# Reading a minibinder's interface with an archaeal DUF5658 protein

The target is a DUF5658 domain-containing protein from Archaea, possibly just one domain: MRIPGNIEGIAYRLVAVGIALDHLSTRIGLLNPLIREFNPFTVNLAQNSLWPPFDAFMLSVAIAIPALFIRKTRLDGRKVMLLFPLIFGAARLGAALHNFALIILWA

The starting design is a 67-residue minibinder: SEESYKETKKNYENIKKLSKEGLKFEKEELLKYAKSKEDKKTVEIFSKLPKLVMDIDLNFLVEPEIQ

Predicted starting complex, target first:
């Protein structure tokens, strides 16, 4: 790969921002006792004080998997693996936007 | 409201569905570059965790259902 990670850096920043905003918007929304988290997995993690470290681990995974694949394999199209952090980041950002819209609607 | 809950569930499932379709596309594209059985195995291994992540790690707020 000849481009020095401009695309790689964009992907990792998107997933970092997406996870951070999804996590933050969820915390803010749950200050309203009428609002709940739809994802039962997140509810279970929070009840066990594992939710923040789990999201930190997920960020690490979202960067480590494509970074390792790109650096450790000889596959010509290996940067296609950057679709993972791009998609995951976009999904988490979309969830964050949904959450913020709900927060504003119920403010 | 029951209507808001149903729309939230629909949107949640749609995001997951589209994300999984995108990850399937990614895997299929990577496999086109695989020249050996070892390459194919490596693509399969590295594609498993992303698929699992999309099943479990998306936070989505919802109103309670109407009483």
């Amino acid at each position: 790969m000849r481009i020095p990670g401009n695309i790689e850096g964009i992907a990792y920043r998107l997933v970092a921002v997406g996870i951070a905003l999804d996590h933050l918007s969820t915390r803010i929304g749950l200050l309203n006792p009428l609002i709940r988290e739809f994802n039962p997995f997140t509810v279970n993690l929070a009840q066990n004080s594992l939710w923040p470290p789990f999201d930190a681990f997920m960020l690490s995974v979202a960067i480590a998997i494509p970074a390792l694949f790109i650096r450790k394999t000889r596959l010509d199209g290996r940067k296609v693996m950057l679709l993972f952090p791009l998609i995951f980041g976009a999904a988490r950002l979309g969830a964050a936007l949904h959450n913020f819209a709900l927060i504003i609607l119920w403010a | 409201s029951e209507e808001s809950y149903k729309e939230t569930k629909k949107n949640y499932e749609n995001i997951k569905k589209l994300s999984k379709e995108g990850l399937k596309f990614e895997k299929e594209e990577l496999l086109k570059y695989a020249k050996s059985k070892e390459d194919k195995k490596t693509v399969e291994i590295f594609s498993k965790l992303p698929k699992l992540v999309m099943d479990i790690d998306l936070n989505f707020l919802v109103e309670p259902e109407i009483q």

The site spans largely hydrophobic target helices, plus strand and loop residues from Pro33 to Asn39. The binder presents two helices and a tail. Structures and binding effects alike are predictions, not measurements, and may be mistaken. Each mutant is compared with the best design so far, called the reference.

## Y12V, T42W, L61Y and E63L

Problem: What happens when both helices and the tail change together?

Solution: The combination is expected to hurt. The pose shifts, and Val12 loses the tyrosine's contacts with target Phe38 and Asn39. Trp42 moves from target Phe69 to Thr73. Tyr61 leaves the pocket around target Thr26 and Asn99, which Leu63 partly fills. No single change can be blamed.

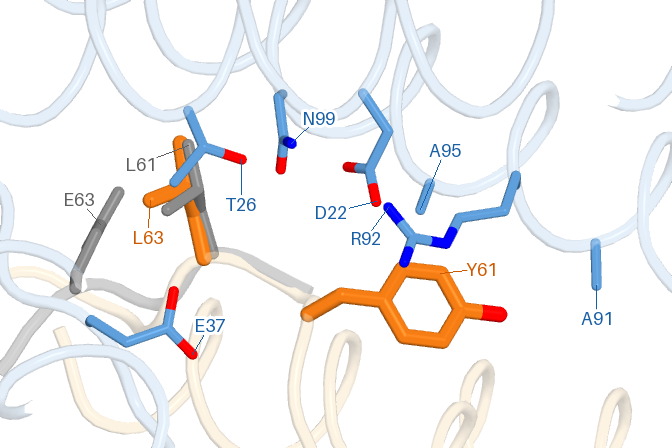
L61Y and E63L near target Thr26, Arg92 and Asn99, with the old binder laid onto the new pose, old side chains gray, new ones orange and target residues blue. Only one of the repeated predictions is pictured each time, with dashes for its possible hydrogen bonds; the discussion ignores those that don't recur across predictions.

## L30Y

Problem: How does tyrosine fare at position 30 in the first helix?

Solution: This mutant is far less likely to bind, by the model. Like leucine, Tyr30 touches target Phe69, Val80 and Met81, and it adds a hydrogen bond to the Met81 backbone. But it loses target Arg78, and binder Glu26, Val43 and Phe46 each lose a contact. The ring may crowd this corner.

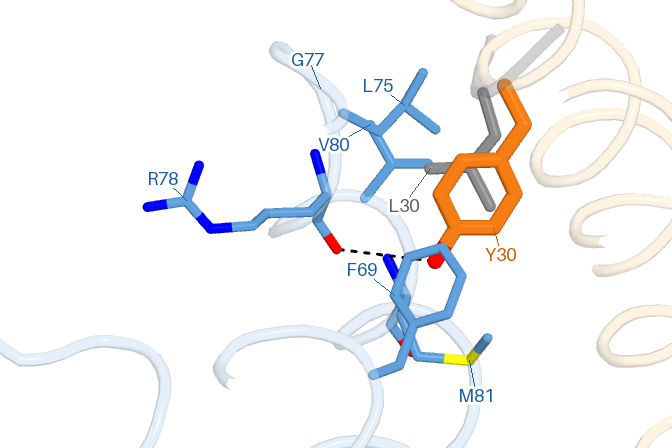
L30Y beside target Phe69, Val80 and Met81.

## E63M

Problem: What does methionine do in place of the tail's Glu63?

Solution: It is expected to help, and this mutant becomes the reference. Glu63 hydrogen-bonds to target Trp106, whereas Met63 only grazes target Glu37, Phe38 and Asn39. The pose shifts: binder Thr8, Asn11 and Ile15 gain contacts, while Thr42 and Val43 leave target Phe69. The benefit may come from this rearrangement, since methionine's own contacts explain little.

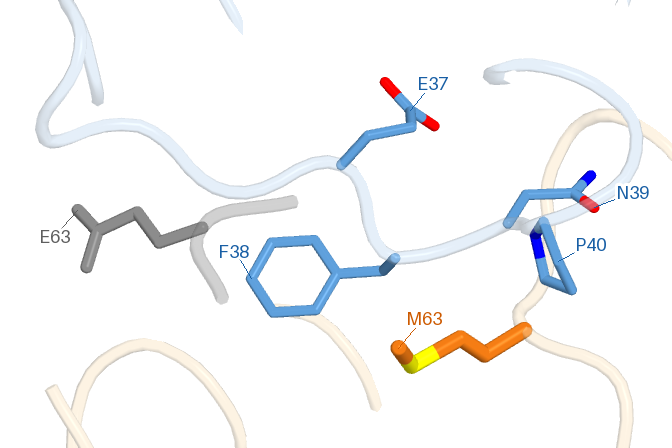
E63M near target Glu37, Phe38 and Asn39, with the old binder laid onto the new pose.

## P50A, M54I, N59K and V62S

Problem: What follows from changing three second-helix residues and one in the tail?

Solution: By the model, binding becomes more likely, and all four changes enter the reference. Ser62 hydrogen-bonds to target Thr26 and Glu37, where valine has no lasting contact. Lys59 keeps a backbone bond to target Asn39 and adds packing against Phe41. Ala50 keeps target Phe84 but loses Ile65, while Ile54 preserves methionine's contacts. The credit belongs to the group.

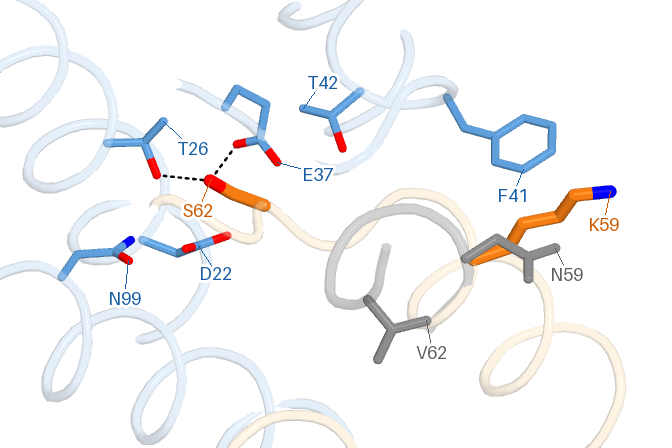
V62S and N59K near target Thr26, Glu37 and Phe41, with the old binder laid onto the new pose.

## P64I

Problem: How does isoleucine compare with proline in the tail's short strand?

Solution: The change is expected to help and joins the reference. Pro64 touches only target His98 and Asn99. Ile64 makes backbone hydrogen bonds to both and also reaches target Thr26, Ile35, Arg36, Leu102 and Ile103. Its branched side chain probably fills the pocket better, and unlike proline it has a backbone NH to donate.

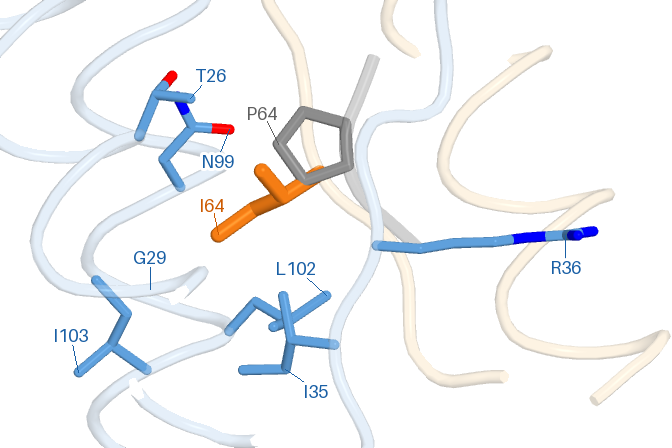
P64I among target Thr26, Ile35, Asn99, Leu102 and Ile103.

## Y12F

Problem: Does the hydroxyl of Tyr12 in the first helix matter?

Solution: Removing it leaves predicted binding about the same, so tyrosine stays. Both rings rest against target Phe38, suggesting that the hydroxyl adds little.

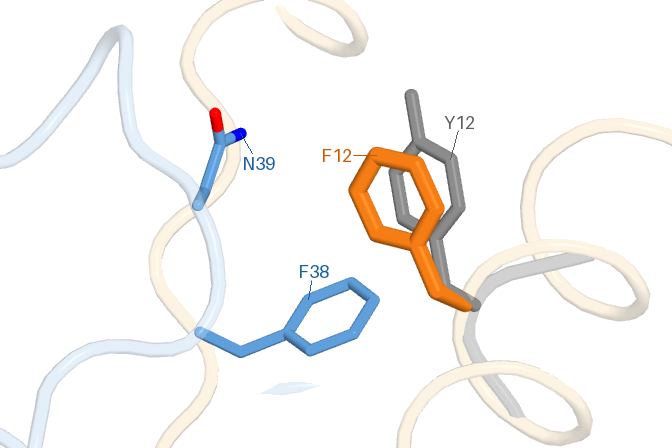
Y12F beside target Phe38 and Asn39.

## Y33R, F60P, S62D and I66L

Problem: How does this set, spread from the first helix to the tail, fare?

Solution: The mutant is less likely to bind, by the model, and is dropped. Asp62 loses serine's hydrogen bonds to target Thr26 and Glu37. It gains others, but sits near the acidic target Asp22 and Glu37, where repulsion is plausible. Pro60, Arg33 and Leu66 also lose target contacts, including Phe41, Leu75 and Leu102 respectively, so the cause is not isolated.

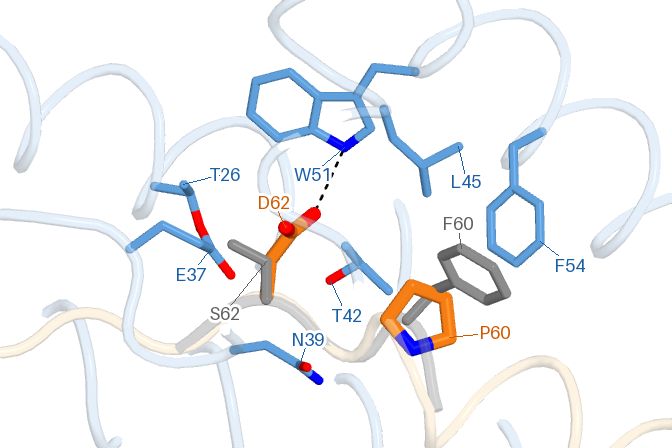
S62D and F60P near target Thr26, Glu37, Trp51 and Phe54.

## E65R

Problem: What does reversing the charge at strand position 65 do?

Solution: Little difference in binding is expected, and Glu65 stays. Arginine gives up the salt bridge to target Arg36 but keeps the backbone pairing with it and the packing against Arg36 and Phe38. Those seem to matter more than charge.

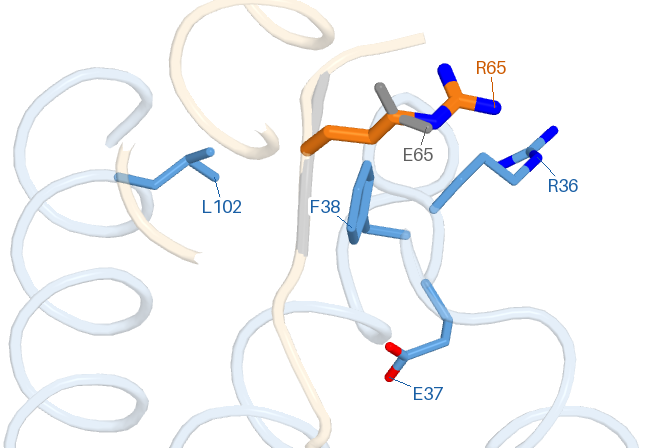
E65R beside target Arg36 and Phe38.

## F46M

Problem: What happens when methionine replaces Phe46 in the second helix?

Solution: The model finds binding about as likely, and the reference stands. Phenylalanine touches target Ile65, Leu68, Phe69 and Met81, while methionine keeps only Phe69. Binder Leu49 picks up target Ile65, perhaps compensating in part.

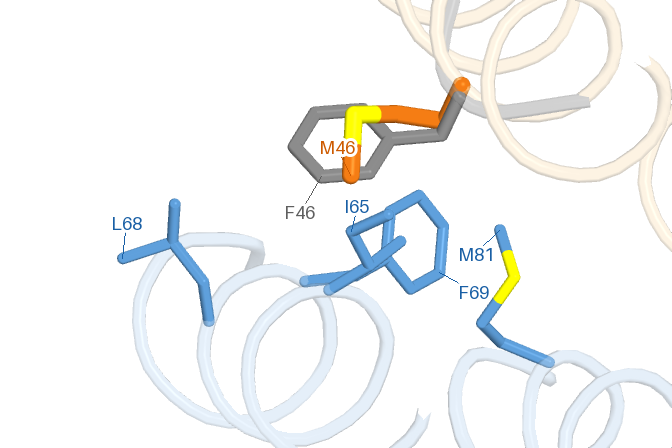
F46M near target Ile65, Leu68, Phe69 and Met81.

## T8W

Problem: How does tryptophan fare at position 8 in the first helix?

Solution: It is expected to hurt, so threonine stays. Thr8 touches target Phe38 and hydrogen-bonds to His98. Trp8 trades target His98 for Asn39, and binder Lys9 and Tyr12 lose their contacts with target Phe38. The bulky ring probably displaces its neighbors.

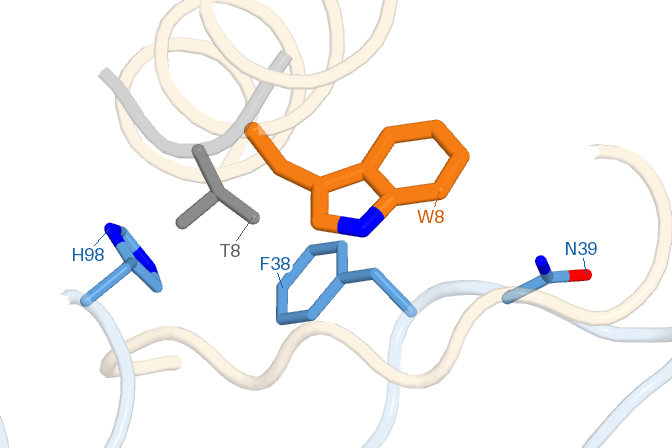
T8W near target Phe38, Asn39 and His98.

## I66W

Problem: What does tryptophan do at strand position 66?

Solution: Predicted binding hardly moves, and Ile66 is retained. Tryptophan keeps isoleucine's contacts with target Ile35, Leu102 and Trp106, adds Asn32, Leu34 and Ala107, and hydrogen-bonds to the Leu102 backbone. There appears to be room here, but the extra contacts bring no evident reward.

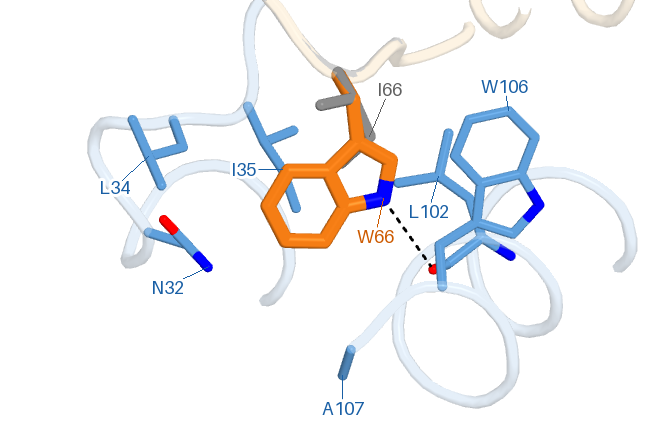
I66W among target Leu34, Ile35, Leu102 and Trp106.

## Y33W

Problem: How does tryptophan compare with Tyr33 in the first helix?

Solution: The swap is expected neither to help nor to hurt, and is not kept. Both rings lie against target Asp76 and Gly77. Only tyrosine touches target Leu75, a contact that seems dispensable.

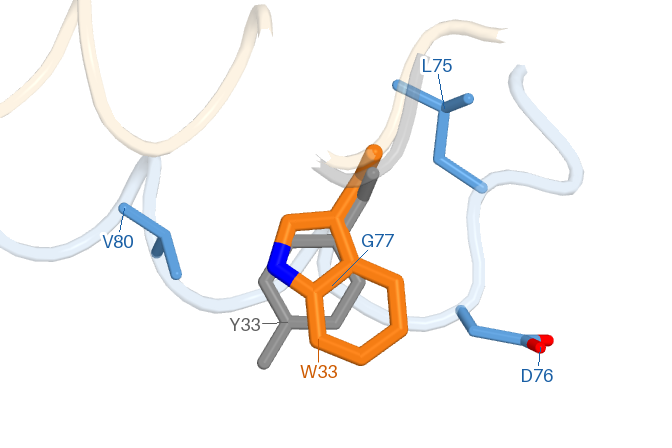
Y33W beside target Leu75, Asp76 and Gly77.

## L30A

Problem: What happens when Leu30 shrinks to alanine?

Solution: Binding is about as likely as before, by the model, so leucine remains. Alanine loses target Phe69 and Met81 and just brushes Val80, while binder Phe46 and Leu49 find new contacts. Alongside L30Y, tested on an earlier reference, this suggests that excess bulk costs more here than empty space.

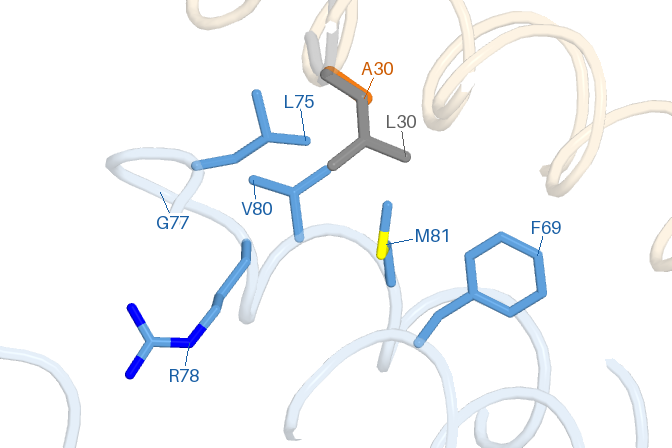
L30A near target Phe69, Val80 and Met81.

## I54S

Problem: What does a small polar residue do at position 54 in the second helix?

Solution: No real change in binding is expected, and Ile54 stays. Isoleucine packs against target Phe84 and Phe88, whereas serine scarcely reaches Phe84. The contacts do not explain why that loss is tolerated.

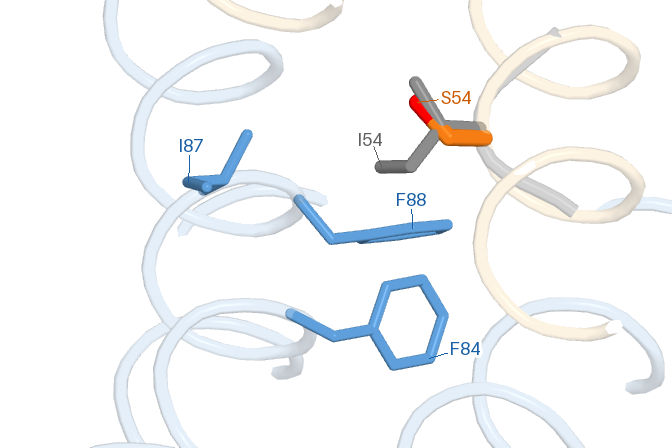
I54S near target Phe84 and Phe88.

## I56V, D57E, F60V and I66W

Problem: How do three changes late in the second helix combine with Trp66?

Solution: Together they leave predicted binding roughly level, and none is kept. Val56 still touches target Phe54 and Met58, and Glu57 preserves the salt bridge to target Arg92. Val60 loses target Phe41 but keeps Leu45 and Phe54, while Trp66 again spreads wider than isoleucine. The main interactions survive, which may explain the tie.

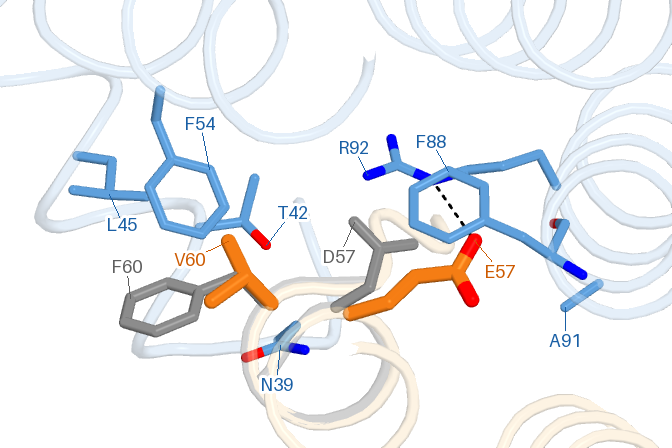
F60V and D57E near target Leu45, Phe54, Phe88 and Arg92.

## M63L

Problem: How does leucine compare with the tail's Met63?

Solution: By the model, the two are about equally likely to bind, and methionine stays. In the current reference, Met63 packs against target Phe38, Ala95 and His98, with backbone bonds to Glu37 and Phe38. Leucine reproduces all of this, so either hydrophobic side chain seems to suit.

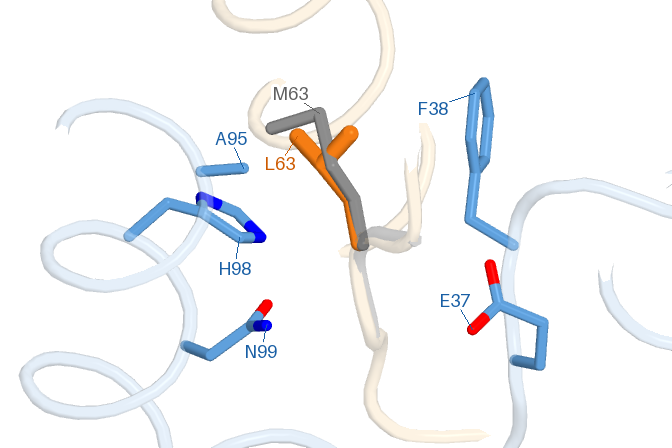
M63L among target Glu37, Phe38, Ala95 and His98.

## The final design

The best design overall carries P50A, M54I, N59K, V62S, E63M and P64I: SEESYKETKKNYENIKKLSKEGLKFEKEELLKYAKSKEDKKTVEIFSKLAKLVIDIDLKFLSMIEIQ

By the model, it is far more likely to bind than the start, and its interface is predicted with confidence.

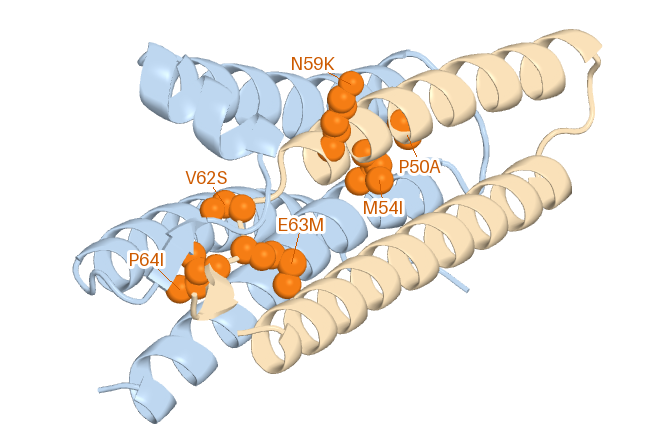
The final complex, with the target pale blue, the binder pale orange and side chains that differ from the start as orange spheres.

## What this target wants

The predictions favor a binder tail whose backbone pairs with target Leu34, Arg36 and Phe38. They favor methionine or leucine at binder position 63, and isoleucine over proline at 64, in the pocket lined by target Ile35, Leu102 and Ile103. Position 66 accepts isoleucine or tryptophan, and 65 either charge. At 62, serine supplies hydrogen bonds and aspartate risks repulsion, though both were tested only in groups.

On the binder's helices, the modelled interface uses a small polar residue at 8 beside target His98, an aromatic ring at 12 against target Phe38, and an acid at 57 facing target Arg92. Hydrophobic residues cover the target's helices, although positions 30, 46 and 54 each tolerate trimming. The clearest things to avoid, by these predictions, are bulky aromatics at 8 and especially 30, where neighboring residues lose their contacts.